# Binding a DUF370 domain from Syntrophomonadaceae

The target is a DUF370 domain-containing protein from the bacterial family Syntrophomonadaceae.

Target sequence: MYMHLGDDYTVFLNEVIAIVNIDGLIDRSVKDIIDLAQAEKKLCRIGEKGKEKSLIITEQYVYLSPISSLTLFKRGHSFLGGGLLV

The starting design is a 92-residue minibinder: NKKAAIKFAFLLFLAFLKILANGEEEEEEEEEEEEEEAEKLLNKMGQIRINPKKFAKYIEKIIEKYKNEESFKSKKGQKLIKRLEEALKELQ

Here is the predicted structure of the unmutated complex.
């Protein structure tokens, strides 16, 4: 089962590790996650720079998506079974 | 409880990344201060969905890749890695 992250990007739901809300503010701690993913050539920026609303960590890539974390969570709720909302 | 364990592991992971990015400039303490700041960060981030077992494996791979970097050879760096590894076992 796939989850749409925007544009033509989709991911397998069972590969999603975390979905983080980053709407409006990219804190330094989030920047460190992004910078590491970029240094490892695993960062996928979706859509327009500056309009990202969520950060999605998967087993292979880290995505920056303009779709809100709440919307992504609703799309994947039934398939993300074992996850915990923090 | 499990939510607390996940938050603690995430906080330690962020501290790991901070050292990796900036070196070990932070000195000691402020342990409580850092915990408060990171807790505020997690609350500000809002709703976070984390798969505990996959999250632990993700972090373990990053630790293994970078644990021998110069930034982590100090006593404090090694202590952080040990704490993080212990926290990850609680998620698995």
């Amino acid at each position: 089962m796939y989850m749409h992250l925007g544009d033509d990007y989709t991911v397998f739901l069972n590969e999603v590790i975390a979905i983080v809300n980053i709407d409006g503010l990219i804190d330094r701690s989030v920047k460190d996650i992004i910078d590491l993913a970029q240094a490892e050539k695993k960062l996928c920026r979706i859509g327009e720079k500056g309009k990202e609303k969520s950060l999605i960590i998967t087993e292979q890539y880290v995505y920056l998506s303009p779709i809100s974390s709440l919307t992504l969570f609703k799309r994947g709720h039934s398939f993300l079974g074992g996850g915990l909302l923090v | 409880n499990k939510k607390a364990a996940i938050k603690f592991a995430f906080l330690l992971f962020l501290a790991f990344l901070k050292i990796l990015a900036n070196g070990e400039e932070e000195e000691e303490e402020e342990e409580e201060e850092e915990e408060e700041e990171a807790e505020k960060l997690l609350n500000k981030m809002g709703q976070i969905r984390i798969n505990p077992k996959k999250f632990a494996k993700y972090i373990e791979k990053i630790i293994e890749k970078y644990k021998n970097e110069e930034s982590f050879k100090s006593k404090k760096g090694q202590k952080l890695i040990k704490r993080l590894e212990e926290a990850l076992k609680e998620l698995q």

The target's site includes a strand around Ile17 to Asn21, a helix running from Arg28 toward Glu40, and a C-terminal tail ending in Leu84, Leu85 and Val86. The binder meets it with three helices and a short strand. All structures and binding effects here are computed, not measured.

Every mutation is in the binder, and the partners it touches belong to the target. Each candidate is built from the best design so far and compared with it.

## The strand and the helices on either side

Lys44, in helix 2, grazes the target's Leu25, and Asn51, in the strand, pairs its backbone with Ile17. Should Lys44 to Tyr with Asn51 to Thr bind worse than the starting design?

Yes, it is predicted to bind far worse. No reliable bound arrangement emerges, so there are no new contacts to explain the loss or single out either mutation. The starting design stays.

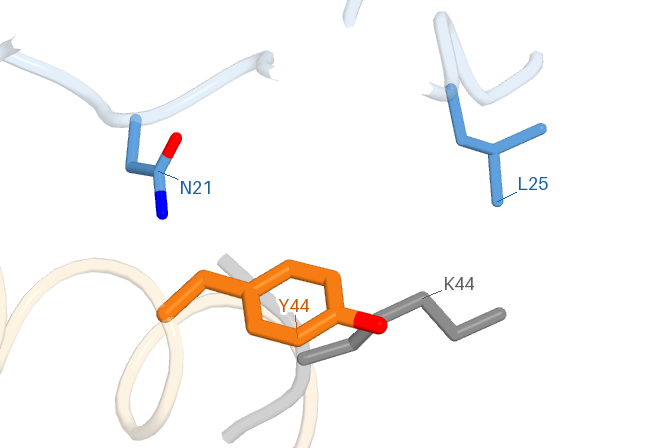
Lys44 to Tyr is laid onto the earlier design's pose near the target's Asn21 and Leu25, with the old side chain gray, the new one orange and target residues blue. Throughout, dashed lines are the polar contacts of just the one model drawn; the description keeps to bonds found in a majority of the models.

Met45, in helix 2, lies against the target's Val20 and Val30 and makes a backbone hydrogen bond to Asn21. Can Met45 to Val be made without losing binding?

Yes, predicted binding holds about steady. Valine touches Asp27 and Val30, and the binder's Gln47 takes up backbone bonding with Asn21, while its Lys18 comes near the like-charged Arg28. Gains and losses may cancel, and methionine is kept.

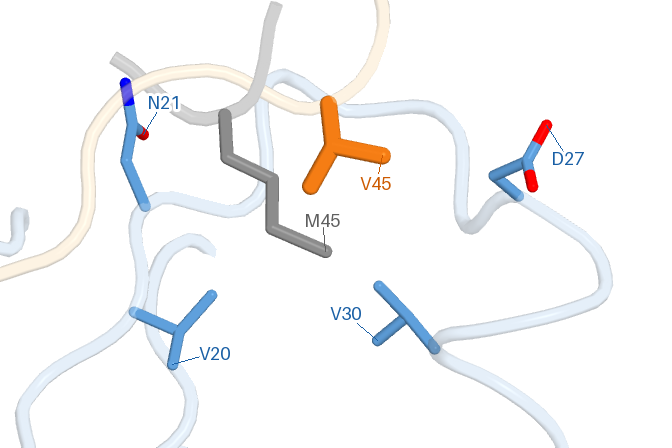
Met45 to Val is shown with the target's Val20, Asn21, Asp27 and Val30.

Tyr66, in helix 3, rests on the target's Leu36 and Glu40 and hydrogen-bonds to the latter, while Lys44 skims Leu25. Would you expect Lys44 to Pro with Tyr66 to His to destabilise the complex?

Yes, the modelled complex is greatly destabilised and has no dependable geometry. Proline may disrupt helix 2, and the shorter histidine may not reach Glu40, but the effects cannot be separated. Neither is kept.

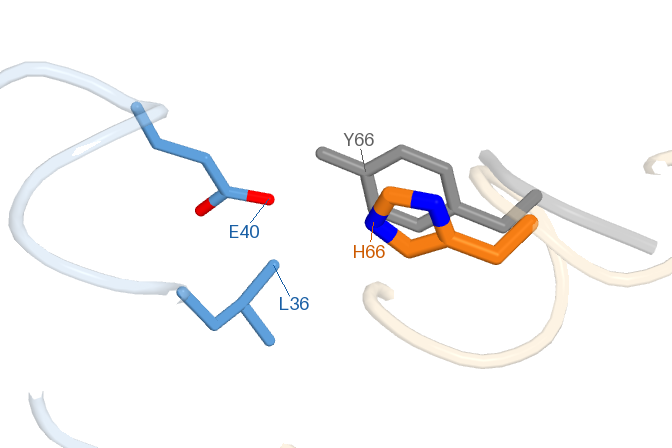
Tyr66 to His is shown beside the target's Leu36 and Glu40.

Arg49, in the strand, pairs its backbone with the target's Ile19 and leans on Phe73. What is the expected outcome of Arg49 to Tyr?

Binding is predicted to improve. Tyrosine keeps the pairing, nestles among Val16, Ile19, Phe73, Leu80 and Gly83, and hydrogen-bonds to the backbone of Leu80. An aromatic ring with a polar tip probably suits this largely nonpolar pocket better than a charged side chain. Although the binder's Met45 loses its bond to Asn21, this becomes the best design so far.

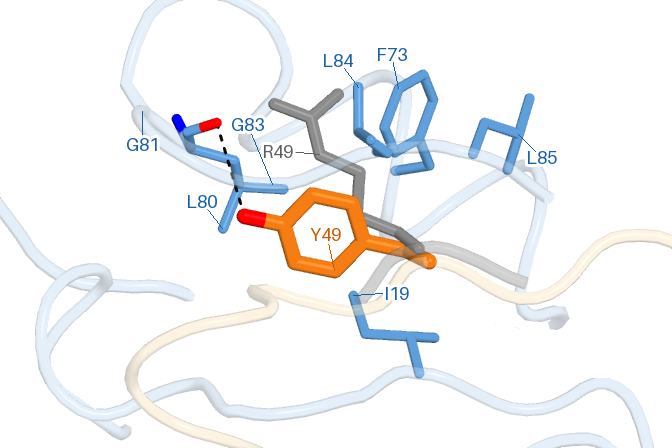
Arg49 to Tyr is shown among the target's Ile19, Phe73, Leu80, Gly81, Gly83, Leu84 and Leu85.

## Along the target's tail

Ile6, in helix 1, sits against the target's Leu84 and Val86, and Pro52, at the start of helix 3, brushes Gly82 and Gly83. What happens when the binder carries Ile6 to Val and Pro52 to His?

Computed binding stays about level. Valine only grazes isoleucine's partners, histidine lightly touches Gly82 and Leu84, and the binder's Tyr49 adds contact with Ala18. Close packing at position 6 may be dispensable. The pair is not carried forward.

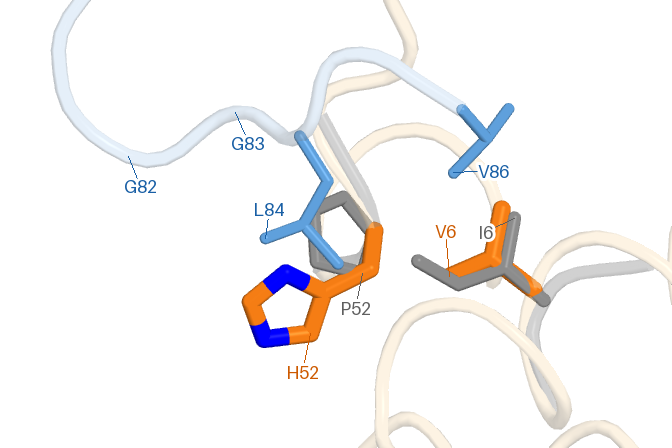
Ile6 to Val and Pro52 to His are shown with the target's Gly82, Gly83, Leu84 and Val86.

In helix 1, Lys2 touches the target's Leu84 and Ile6 touches Leu84 and Val86. In the strand, Ile50 pairs its backbone with Leu84. Should Lys2 to Ile, Ile6 to Tyr and Ile50 to Leu together weaken binding?

Yes, predicted binding is weaker. All three still meet Leu84, as the binder's Pro52 now does, and Leu50 adds Ala18, but Tyr6 misses Val86. These contacts do not readily explain the decline, and the candidate is set aside.

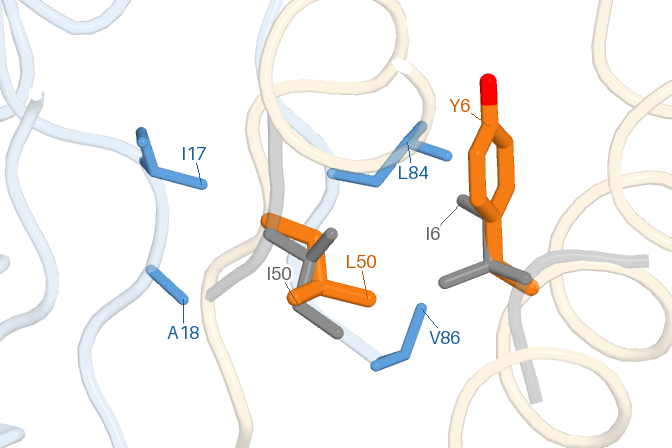
Ile50 to Leu and Ile6 to Tyr are shown with the target's Ile17, Ala18, Leu84 and Val86.

## The faces of helices 3 and 1

Tyr58, in helix 3, covers the target's Ile17 and Ile57. Can Tyr58 to Ile be made without giving up binding?

No, binding is expected to drop. Isoleucine keeps Ile17 but loses Ile57, and although the binder's Met45 regains its bond to Asn21, that does not compensate. Spanning this nonpolar patch probably takes the reach of a ring, so tyrosine stays.

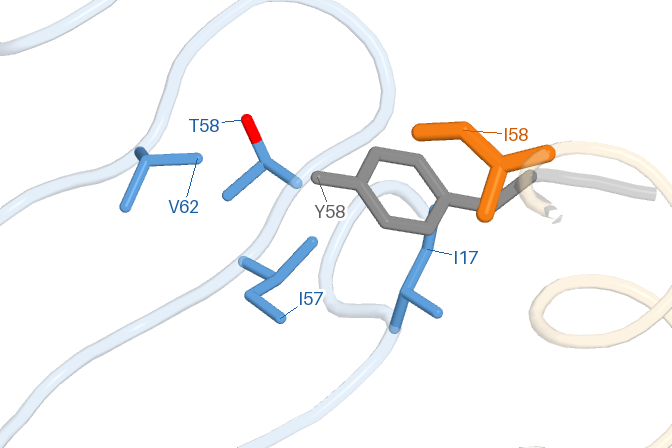
Tyr58 to Ile is shown with the target's Ile17, Ile57, Thr58 and Val62.

Leu14, in helix 1, contacts the target's Ser29 and Ile33. In helix 3, Lys54 rests on Ile17 and hydrogen-bonds to the backbone of Asn14, and Lys65 forms a salt bridge with Glu40. Would Leu14 to Val, Lys54 to Trp and Lys65 to Tyr destabilise the complex?

Yes, the predicted loss is large, and the binder cannot be placed with confidence. Shortening the leucine while removing both lysines may sacrifice too much packing and polar bonding at once. The candidate is dropped.

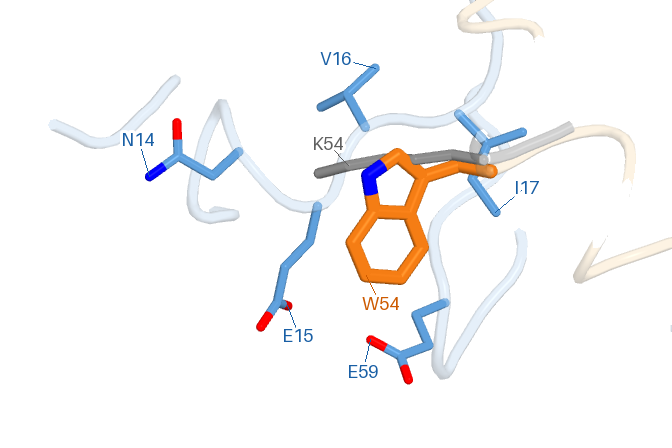
Lys54 to Trp is shown near the target's Asn14, Glu15, Val16, Ile17 and Glu59.

## Around the strand and the target's glycines

Phe13, in helix 1, has no lasting target contact. Asn51 pairs with the target's Ile17 and now also hydrogen-bonds to the backbone of Gly81. What outcome would you expect from Phe13 to Tyr with Asn51 to His?

The prediction is improved binding. Tyr13 reaches Ile33, and the binder's Leu20 gains Leu36. His51 keeps the pairing and, in place of the Gly81 bond, lies against Gly82 and Gly83. Glycines leave their backbone exposed, which may suit a flat ring, though neither mutation can be credited alone. Both enter the best design so far.

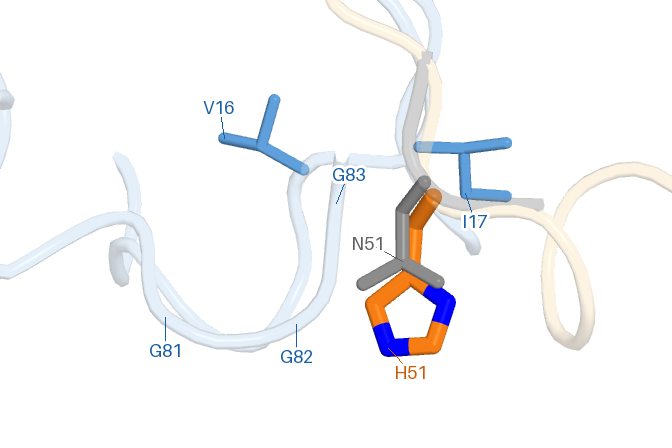
Asn51 to His is shown with the target's Val16, Ile17, Gly81, Gly82 and Gly83.

Leu41, in helix 2, touches the target's Asp27, and His51 meets Ile17, Gly82 and Gly83. What happens to binding with Leu41 to Tyr and His51 to Gly?

Predicted binding deteriorates sharply. Tyr41 still touches Asp27, and Gly51 keeps the pairing but no longer covers the glycines. The binder's Ile48 gains Val20, while its Lys2 and Lys3 let go of the tail. A looser hold on the tail is a plausible cause. Neither mutation is kept.

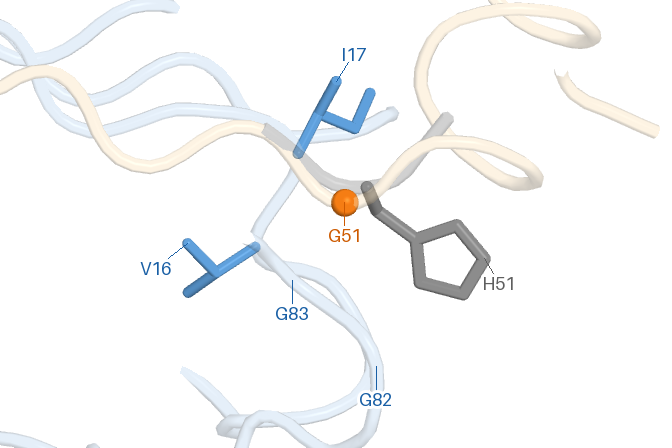
His51 to Gly is shown with the target's Val16, Ile17, Gly82 and Gly83.

Gln47, in the loop before the strand, touches the target's Leu85, and His51 again lies over Gly82 and Gly83. Should Gln47 to Phe with His51 to Tyr bind worse than the best design so far?

Yes, far worse in the prediction. Tyr51 keeps histidine's contacts and also presses on Ile17, while Phe47 trades Leu85 for Ala18, Val20 and Val86. Helix 2 gains contacts, including a salt bridge from Lys44 to the target's Asp27, but the binder's Lys3 and Ile6 lose the tail. The added bulk may unseat that segment, and the candidate is discarded.

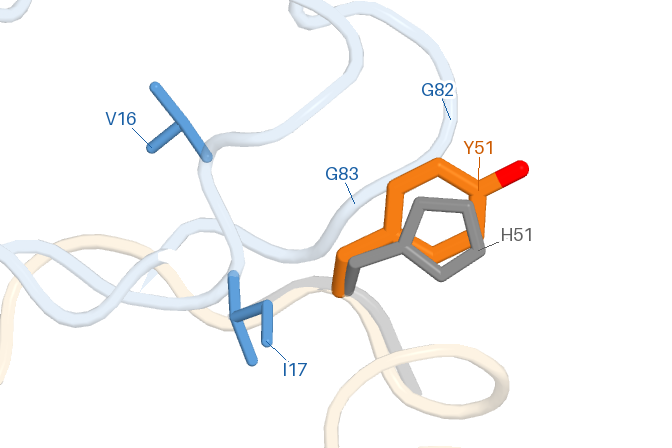
His51 to Tyr is shown with the target's Val16, Ile17, Gly82 and Gly83.

## Helices 1 and 2 beside the target's helix

In helix 1, Leu17 lies on the target's Asp32 and Ile33, and Ala21 grazes Asp32. Pro52 brushes Gly82 and Gly83. Can Leu17 to Lys, Ala21 to Pro and Pro52 to Arg be combined without losing binding?

No, predicted binding falls steeply, with no trustworthy placement on the target. A charge against Ile33 or a proline in helix 1 could be responsible, but neither is tested alone. None of the three is kept.

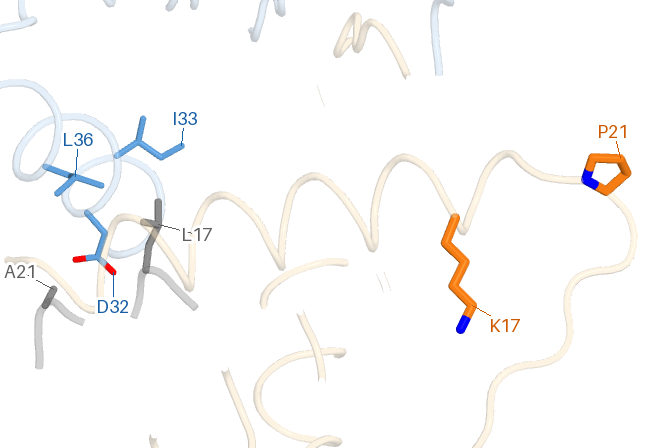
Leu17 to Lys and Ala21 to Pro are laid onto the earlier design's pose beside the target's Asp32, Ile33 and Leu36.

Lys2 touches the target's Leu84, Phe10 in helix 1 skims Val20, and Leu41 meets Asp27. Would you expect Lys2 to Arg, Phe10 to Asn and Leu41 to Glu to destabilise the complex?

Yes, the computed complex is much less stable, and its arrangement is uncertain. Glutamate may repel Asp27, and losing the phenylalanine may weaken the binder's own core. The best design so far is unchanged.

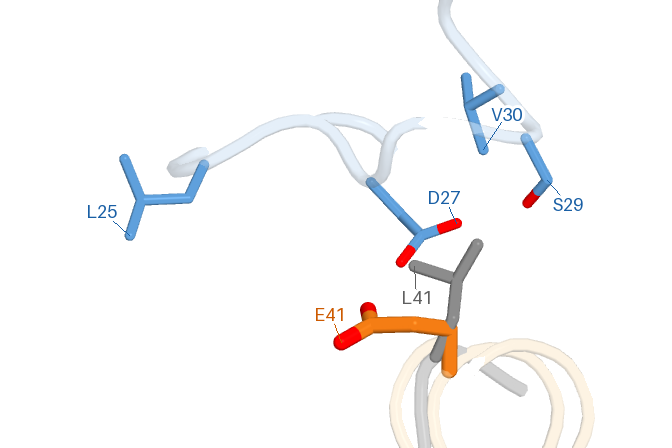
Leu41 to Glu is shown near the target's Leu25, Asp27, Ser29 and Val30.

Ile6 rests on the target's Leu84 and Val86, Ala21 just reaches Asp32, and Leu41 lies against Asp27. What is the expected outcome of Ile6 to Ala, Ala21 to Met and Leu41 to Thr?

Predicted binding improves. Met21 stretches across Asp32, Asp35 and Leu36, while Thr41 hydrogen-bonds to Asp27 and touches Ser29. The binder's Lys44 gains a salt bridge with Asp27, and its Asn22 a hydrogen bond to Asp32. Ala6 only brushes the tail, and the binder's Lys2, Lys3 and Tyr13 give up contacts. Better partners for the aspartates probably outweigh these losses. The three are carried forward together as the best design so far.

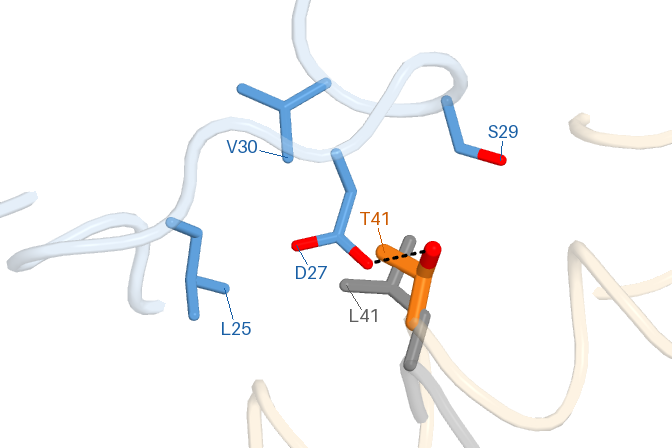
Leu41 to Thr is shown with the target's Leu25, Asp27, Ser29 and Val30.

Lys44 now lies against the target's Leu25 and Asp27, salt-bridged to the latter. What happens when the binder carries Lys44 to Arg?

Modelled binding stays about level. Arginine makes the same contacts and salt bridge, suggesting that either long, positive side chain serves. Lysine is retained.

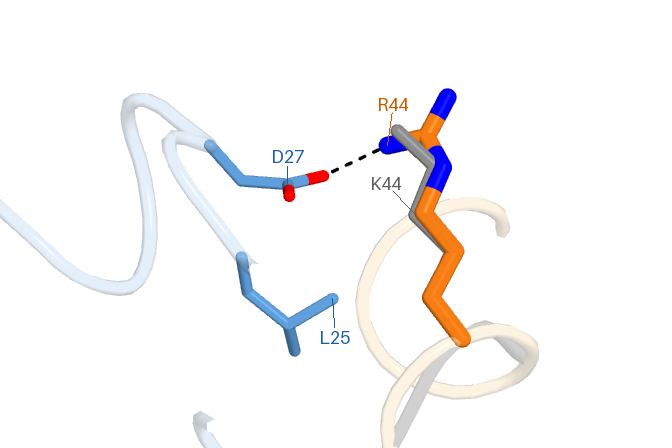
Lys44 to Arg is shown with the target's Leu25 and Asp27.

Met45 touches the target's Val20. Ile48, in the strand, touches Val20 and Val86 and pairs its backbone with Val86. Should Met45 to Ile with Ile48 to Val bind worse?

Yes, it is predicted to bind worse. Val48 keeps the same partners, while Ile45 leaves Val20 for Val30 and makes a backbone bond to Asn21. The binder's Lys2, Tyr13 and Gln47 gain contacts, but its Lys3 loses Val86 and its Thr41 loses Asp27. That last loss may matter, especially as a similar shift at position 45 was neutral with valine, before Thr41 was present. The pair is not kept.

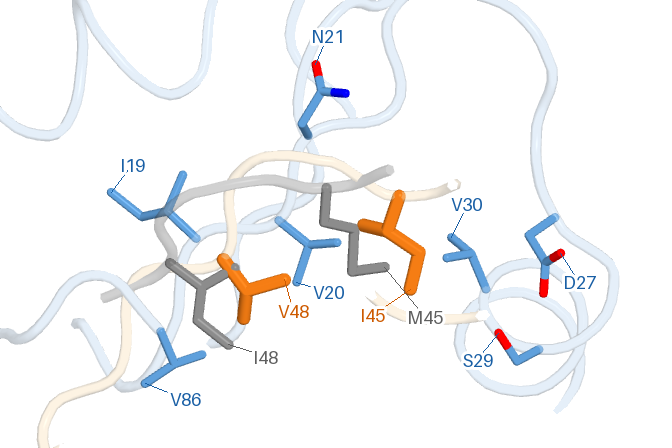
Ile48 to Val and Met45 to Ile are shown with the target's Ile19, Val20, Asn21, Asp27, Ser29, Val30 and Val86.

## The resulting complex

The best design overall carries Ile6 to Ala, Phe13 to Tyr, Ala21 to Met, Leu41 to Thr, Arg49 to Tyr and Asn51 to His. It is predicted to bind far better than the start, with a confidently modelled interface.

Final sequence: NKKAAAKFAFLLYLAFLKILMNGEEEEEEEEEEEEEEAEKTLNKMGQIYIHPKKFAKYIEKIIEKYKNEESFKSKKGQKLIKRLEEALKELQ

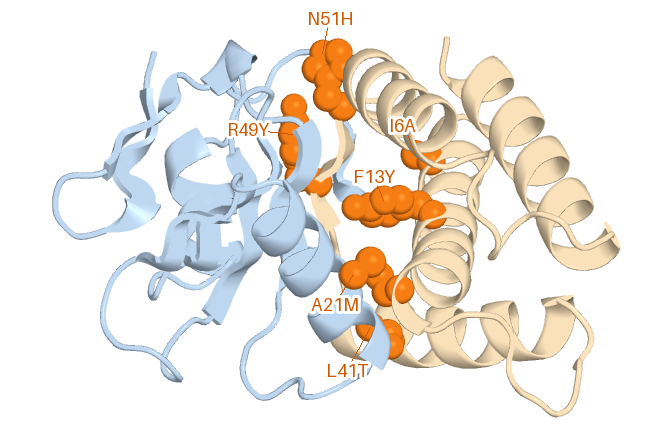
The whole final complex is shown with the target pale blue, the binder pale orange and side chains that differ from the start as orange spheres.

## What this target wants from a binder

The predictions favor a binder strand, positions 48 to 51, that pairs with the target's Ile17 and Ile19 on one side and Leu84 and Val86 on the other. The clearest side-chain preferences, each tested alone, are tyrosine at 49 for the pocket by Phe73 and Leu80, and tyrosine at 58 across Ile17 and Ile57.

With less certainty, they favor histidine at 51 over the target's glycines, nonpolar side chains at 14, 17, 21 and 62 along its helix, and polar partners for its acids: the binder's Thr41 and a lysine or arginine at 44 for Asp27, Asn22 for Asp32, and Lys65 and Tyr66 for Glu40. Binder position 6 can be small.

The predictions disfavor isoleucine at 58. They also suggest avoiding prolines within the binder's helices, an acid facing Asp27, a charge facing Ile33, and glycine at 51 or added bulk at 47 and 51, though each of these warnings comes from mutations made in combination.